# Tuning a minibinder against a bacterial pyridoxamine 5'-phosphate oxidase domain

The starting design is a 63-residue helical minibinder, and its target is a bacterial pyridoxamine 5'-phosphate oxidase N-terminal domain-containing protein.

Target sequence: MPSRRKTIELTDSEIDEYLASSHTLIIVSNGHSGFPHPMPMWYYADANRNCYCTTFAKSQKVKNWKRDPRASLLIESGEEYAELKGLVVYAQTEIVEDQEIVTETLVNINAKGRSLTKEQREKLKESVGGTASKRVVLKFIPQRFISWDHSKLGGRY

Starting binder sequence: MRKLTVDEILEKVVRLFPNEAGDDFWYIEELARRYANGNLSASQFIRKMRDYADDDVIAEILR

A model of the two together, with the target as the first chain:
């Protein structure tokens, strides 16, 4: 018999789908002031479940992650009890300064959910390139997942 | 040649920074408000904005 916790957990394929289909990732760094620093970010996830955001190199969140690379990530949805769904990711944060990688990440975020031809992708790359110069990539490397999908409870109430 | 209003500067900021979310956009907005309200000089605004944009983008905000 599966445990009660495993009854509502996302499977590996459901985690992959949730990461691919969501648009906003809540990213949380450890703030210097003693408060957690949560921010909603647009993101891209790769096949290994690494999550990628771009942000300004001079932002507070980058200062926080240079000091302490531990991150908590959250995707959630639903308003009614039977619809609540969530994924918490505990991750290590890598700050990537390479401007080509920043540009490719911007392209991947903007192209999320679309299949682009090589020409379409090159045009998108040109359109985002003017915003890349002051940014870094935040690469979140997952260590642990916690998940729930209340639709697996049968929907009674 | 009148000084741009807060709203006119913010419209340009929204157009020129379409890939920013969360605190990234908020901080640029805050700098623009401080400039538009006279709480930053043009030179202070340009200097601070260089953390976020190249000079041609900054000049477009001020045009």
């Amino acid at each position: 018999m599966p445990s009660r916790r495993k009854t509502i957990e996302l499977t590996d394929s459901e985690i992959d789908e949730y990461l691919a289909s969501s648009h906003t990732l809540i990213i949380v760094s450890n703030g210097h002031s003693g408060f957690p620093h949560p921010m909603p970010m647009w993101y891209y996830a790769d096949a290994n479940r690494n999550c990628y955001c771009t942000t300004f190199a001079k932002s507070q969140k980058v200062k926080n992650w240079k000091r302490d690379p531990r991150a908590s990530l959250l995707i959630e949805s639903g308003e009614e009890y039977a619809e609540l769904k969530g994924l918490v990711v505990y991750a290590q944060t890598e700050i990537v300064e390479d401007q080509e990688i920043v540009t490719e990440t911007l392209v991947n975020i903007n192209a999320k959910g679309r299949s682009l031809t090589k020409e379409q992708r090159e045009k998108l790359k040109e359109s985002v390139g003017g915003t890349a110069s002051k940014r870094v990539v935040l690469k979140f490397i997952p260590q642990r997942f916690i998940s729930w999908d209340h639709s697996k409870l049968g929907g009674r109430y | 040649m009148r000084k741009l209003t807060v709203d006119e500067i913010l419209e340009k900021v929204v157009r020129l920074f379409p890939n920013e979310a969360g605190d990234d956009f908020w901080y640029i907005e805050e700098l623009a408000r401080r400039y538009a309200n006279g709480n930053l000089s043009a030179s202070q605004f340009i200097r601070k904005m260089r953390d976020y944009a190249d000079d041609d983008v900054i000049a477009e905000i001020l045009r």

The binder meets the target mainly through helices 2 and 3 and the flanking loops. In the loop before helix 2, Asn19 lies against target Leu106 and hydrogen-bonds to Asn110, Glu20 pairs with target Arg135, and Ala21 touches target Trp42. On helix 2, Asp23 and Asp24 both form salt bridges to target Lys61. Binder Glu20, Asp24, Ile28 and Tyr52 gather around target Phe56. Further along, Asp51 rests on target Lys58, Arg50 makes a backbone hydrogen bond with target Lys134, and Asp54 engages target Ser133 and Lys134.

All structures and binding outcomes here are computational estimates, and none has been measured. Each round modifies the reference, meaning the best design so far.

## Round 1: D51E

D51E lengthens the helix 3 aspartate that rests on target Lys58. The substitution is predicted to be damaging and is dropped. The variant cannot be placed reliably, so the cause is unclear, but keeping the charge is apparently not enough.

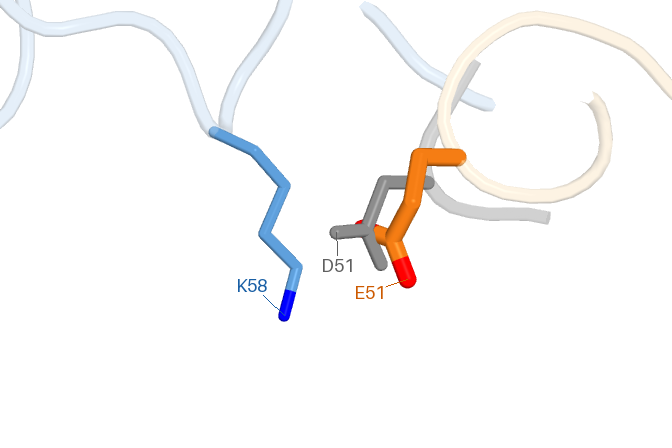
D51E beside target Lys58, with the old side chain in gray, the new one in orange and the target in blue. Each close-up shows one of several predicted models, with close polar atoms joined by dashes; the text counts only contacts that most of the models share.

## Round 2: N19H and D51W

N19H replaces the asparagine that meets target Leu106 and Asn110, while D51W replaces the aspartate against target Lys58. Predicted affinity is much lower. No dependable pose emerges, and although either ring might be awkward to accommodate, their effects cannot be separated.

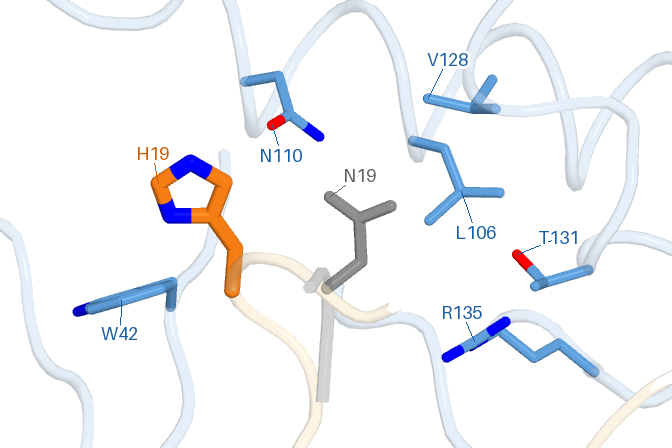
N19H among target Trp42, Leu106, Asn110, Val128, Thr131 and Arg135.

## Round 3: D51Y

D51Y trades the carboxylate next to target Lys58 for a phenol ring. By the model, this variant is less likely to bind, and its placement is uncertain. Since glutamate also fares poorly, the position may prefer a short side chain.

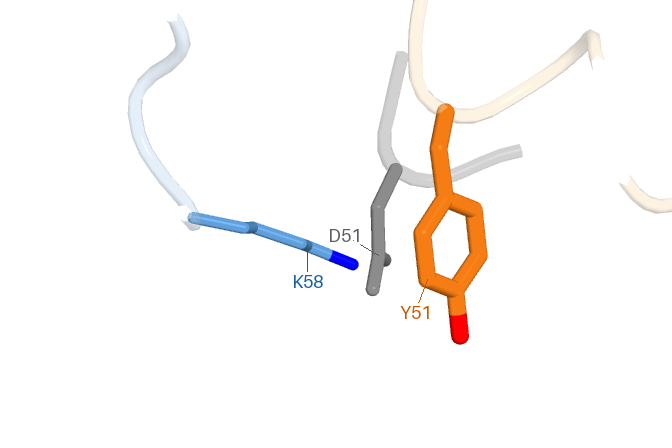
D51Y next to target Lys58.

## Round 4: N19D

N19D turns the amide that touches target Leu106 and hydrogen-bonds to Asn110 into a similarly sized acid. The change is predicted to be harmful. There is no trustworthy pose to inspect, but aspartate loses the side-chain hydrogen-bond donor and would bring a charge near a leucine, either of which could be costly.

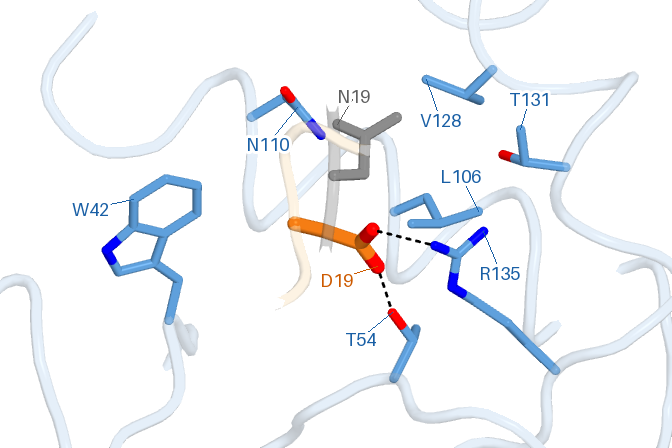
N19D with surrounding target residues, including Leu106, Asn110 and Arg135.

## Round 5: A21S and D23L

A21S adds a hydroxyl to the alanine on target Trp42. D23L removes the aspartate that leans on target Met39 and pairs with Lys61. The modelled interface deteriorates, leaving no well-defined arrangement. Losing the salt bridge is a plausible cause, though this pair alone cannot establish it.

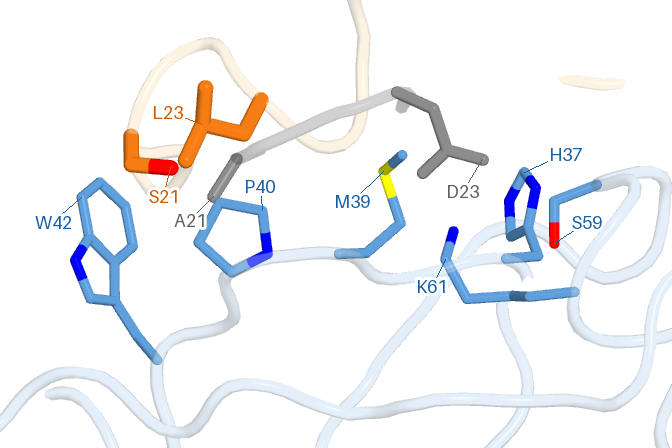
D23L and A21S laid onto the earlier design's pose, near target residues including Met39, Trp42 and Lys61.

## Round 6: D54Y

D54Y replaces the loop aspartate that hydrogen-bonds to target Ser133 and forms a salt bridge with Lys134. The model makes this variant far less likely to bind. Its contacts cannot be read reliably, but a bulky neutral ring probably suits this polar spot less well than a compact carboxylate.

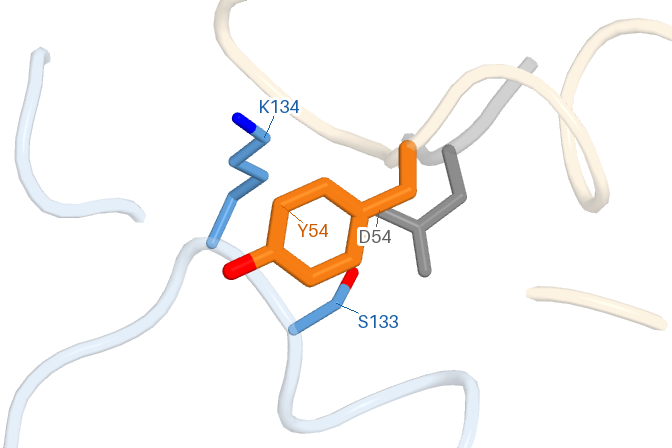
D54Y beside target Ser133 and Lys134.

## Round 7: N19F

N19F puts a nonpolar ring in place of the amide contacting target Leu106 and Asn110. It is predicted to be tolerated, with no clear gain, so the reference keeps Asn19. Phe19 lies against target Leu106, Asn110 and Val128, and binder Phe17 picks up target Phe56. The added packing may offset the lost hydrogen bond, something aspartate could hardly do.

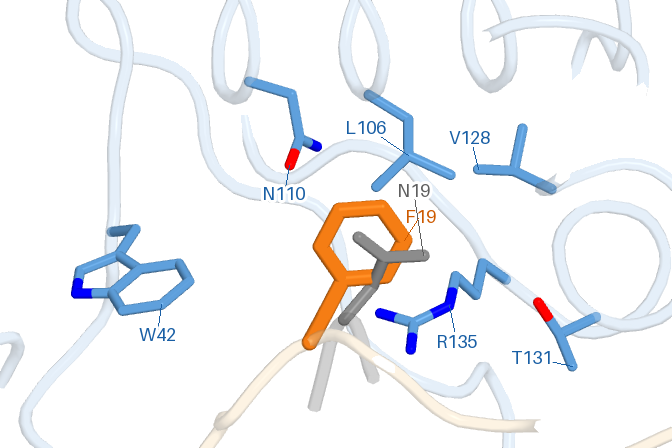
N19F among target residues including Leu106, Asn110 and Val128.

## Round 8: D23N and D24E

D23N and D24E alter both partners of target Lys61. Binder Asp23 also touches target Met39, while Asp24 lies against target Thr55 and Phe56 and hydrogen-bonds to the threonine. Predicted affinity is lower, and the pose is unresolved. Neutralizing one acid and lengthening the other may upset a closely fitted polar cluster.

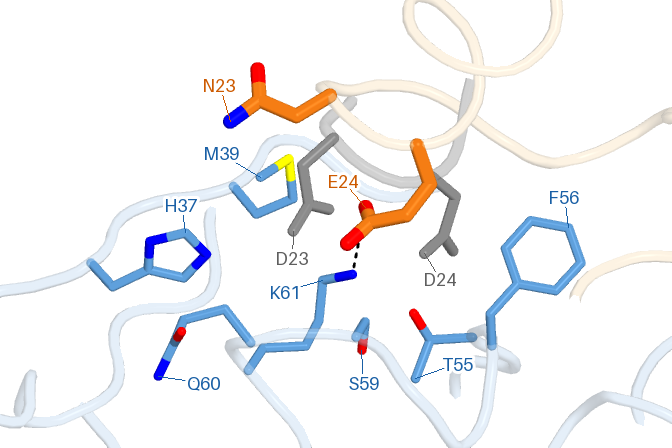
D24E and D23N near target residues including Met39, Thr55, Phe56 and Lys61.

## Round 9: D23Q and Y52N

D23Q removes the charge beside target Met39 and Lys61, and Y52N removes the helix 3 ring that meets target Phe56. Together they are predicted to be very damaging. The model settles on no convincing complex. Both a salt bridge and aromatic packing are presumably sacrificed, with unknown shares in the result.

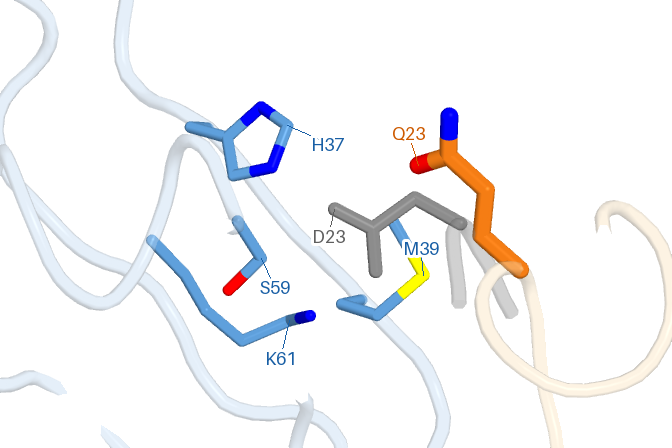
D23Q with target His37, Met39, Ser59 and Lys61.

## Round 10: D23I

D23I changes only the aspartate contacting target Met39 and Lys61. The modelled interface deteriorates sharply, and no reliable pose remains. A hydrophobic residue might seem a good neighbor for methionine, but it cannot pair with lysine, and that pairing appears to matter more.

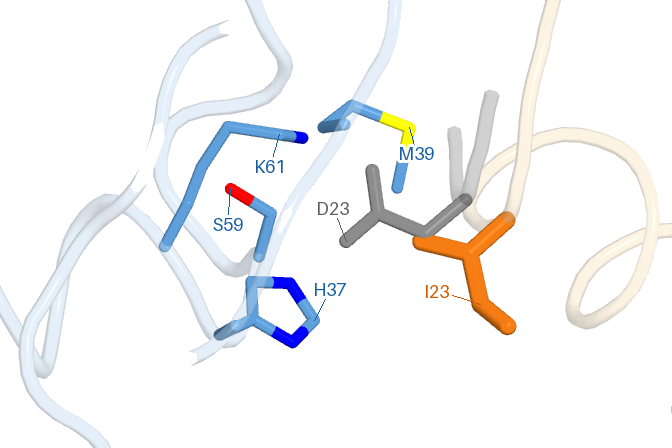
D23I with target His37, Met39, Ser59 and Lys61.

## Round 11: D23L

D23L, now on its own, replaces the same partner of target Met39 and Lys61. It is predicted to be harmful, so the starting design remains the reference. The geometry is again uncertain, but every variant lacking this carboxylate has fallen behind, which points to the salt bridge. Isoleucine's larger penalty may reflect its beta branching, which helices accommodate less readily.

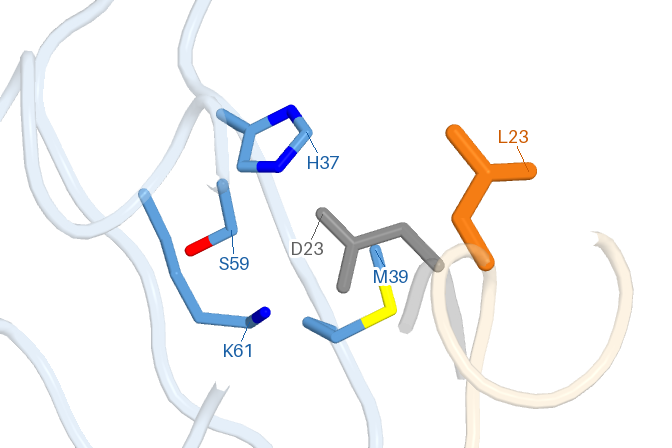
D23L with target His37, Met39, Ser59 and Lys61.

## Round 12: I61L

I61L changes a helix 4 isoleucine that has no persistent contact with the target. The substitution is predicted to be advantageous, and this variant becomes the reference. Binder Leu61 makes no lasting contact either, so the interface does not explain the gain. An effect on the binder's own helix or packing is possible.

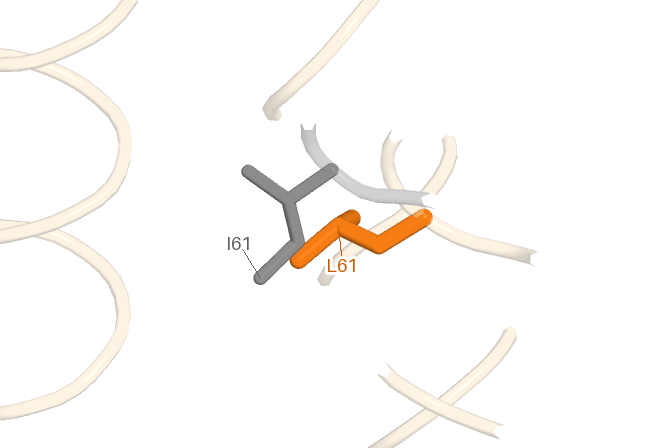
I61L on the binder, with no target residue close enough to be drawn.

## Round 13: F17Y

F17Y adds a hydroxyl to a loop phenylalanine that, in the current reference, rests against target Thr131. Predicted affinity is far lower, and Phe17 stays. Without a credible pose the reason is speculative, but the hydroxyl may land where it has neither room nor a hydrogen-bond partner.

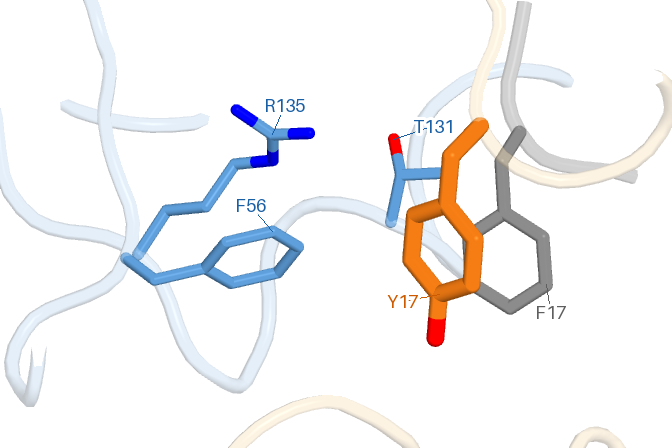
F17Y near target Phe56, Thr131 and Arg135.

## Round 14: L16F and V57I

L16F enlarges a helix 1 leucine that only grazes target Thr131, and V57I enlarges a helix 4 valine lying on target Gly130. The pair is less likely to bind, by the model, and is set aside. Both new side chains keep the old contacts. Elsewhere, binder Phe17 gains target Phe56 while binder Tyr27 loses its contact with target Ser59, suggesting that the extra bulk shifts the fit without improving it.

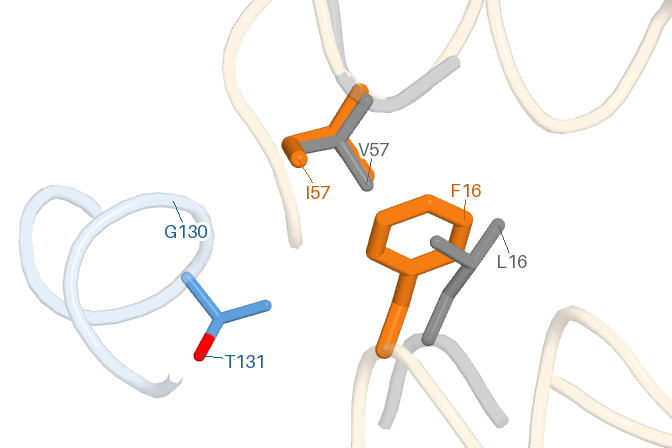
V57I and L16F beside target Gly130 and Thr131.

## Round 15: A21I

A21I enlarges the loop alanine that touches target Trp42. The modelled interface improves, and Ile21 joins Leu61 in the reference. The isoleucine reaches across target Pro40, Met41 and Trp42, probably covering a nonpolar stretch of strand that a methyl group leaves partly exposed.

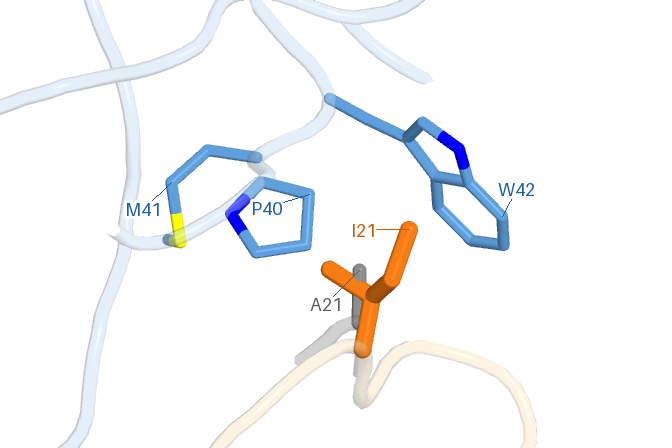
A21I against target Pro40, Met41 and Trp42.

## Round 16: E20T and I28L

E20T shortens the loop residue that lies on target Phe56 and forms a salt bridge with Arg135. I28L reshapes a helix 2 contact with the same phenylalanine. The combination is predicted to be helpful, and both substitutions are carried forward.

Thr20 and Leu28 both still touch target Phe56, and Thr20 now hydrogen-bonds to target Arg135. Binder Asn19 gains a backbone hydrogen bond with that arginine, while binder Asp54 loses its salt bridge to target Lys134. The loop may seat more snugly, but neither substitution can be credited alone.

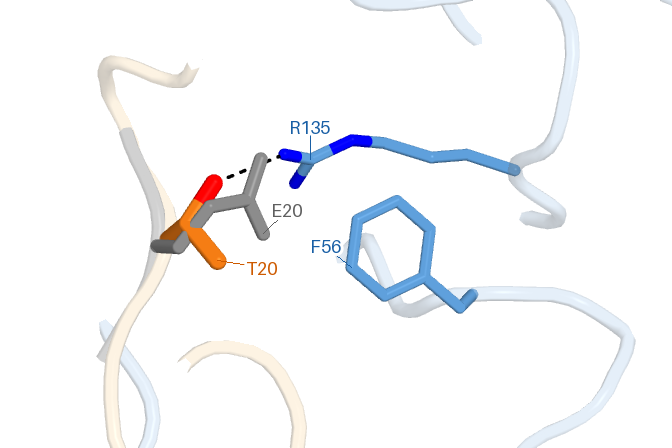
E20T beside target Phe56 and Arg135.

## Round 17: T20P and Y27F

T20P replaces the threonine contacting target Phe56 and Arg135. Y27F takes the hydroxyl from a helix 2 tyrosine that rests on target Ser59 and hydrogen-bonds to the backbone of Gln60. Predicted affinity is lower, and neither is kept.

Pro20 touches target Trp42 instead, and Phe27 has no stable contact. Binder Asn19 loses target Leu106, Asn110 and Arg135, while binder Pro18 picks up target Leu106, Val128 and a backbone hydrogen bond with Arg135. The apparent slippage of the loop, the lost tyrosine anchor, or both could be responsible.

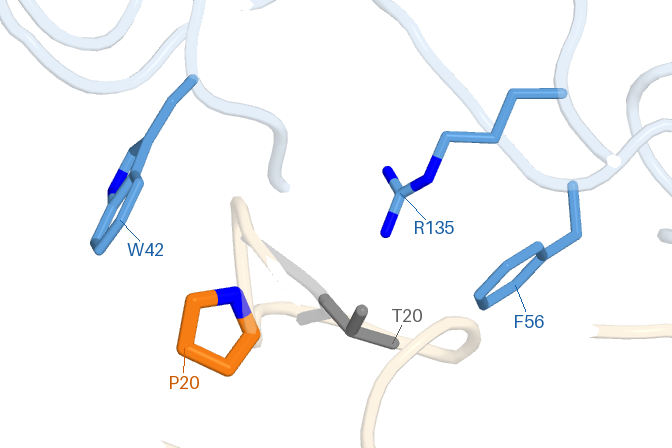
T20P near target Trp42, Phe56 and Arg135.

## Round 18: L28G

L28G removes the helix 2 side chain lying against target Phe56. It is predicted to be severely damaging, and the reference stands. Gly28 makes no sustained contact, and binder Thr20 loses its hydrogen bond to target Arg135. Binder Pro18 gains a backbone bond with that arginine and Asp54 regains its salt bridge to target Lys134, but these do not compensate. Glycine probably leaves a hydrophobic gap and may also loosen the helix.

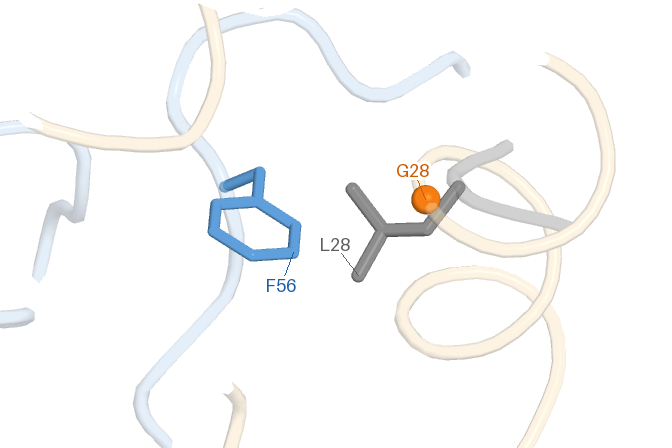
L28G beside target Phe56.

## The final design

The best design comes from round 16 and carries E20T, A21I, I28L and I61L. By the model, it is far more likely to bind than the starting design, and its interface is confidently predicted.

Final binder sequence: MRKLTVDEILEKVVRLFPNTIGDDFWYLEELARRYANGNLSASQFIRKMRDYADDDVIAELLR

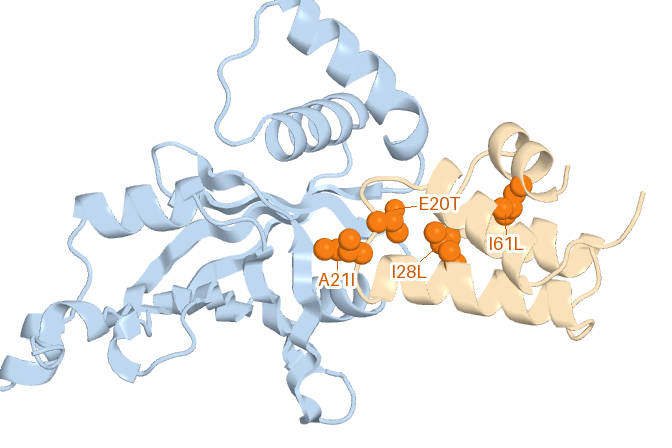
The whole final complex, with the target in pale blue, the binder in pale orange and the side chains that differ from the start as orange spheres.

## What this target wants from a binder

The predictions favor nonpolar cover over two target patches. Target Phe56 takes binder Leu28 and Tyr52, with Thr20 alongside offering a hydrogen bond to target Arg135. The target strand from Pro40 to Trp42 prefers isoleucine to alanine at binder position 21.

Around these patches, the model favors short acids: binder Asp23 and Asp24 at target Lys61, Asp51 at target Lys58, and Asp54 at target Ser133. Salt bridges seem unequal in value, since the best design does without those from positions 20 and 54, yet every replacement of Asp23 comes with lower predicted affinity. Binder position 19 accepts asparagine or phenylalanine, and Leu61 is favored despite making no steady contact. The support for Thr20, Asp24, Tyr52 and the hydrogen-bonding Tyr27 is less direct, as each is changed only in a pair.

On the binder, the predictions argue against an acid at 19, a hydroxyl on Phe17, hydrophobic residues at 23, glycine at 28, and larger side chains at 51 or 54.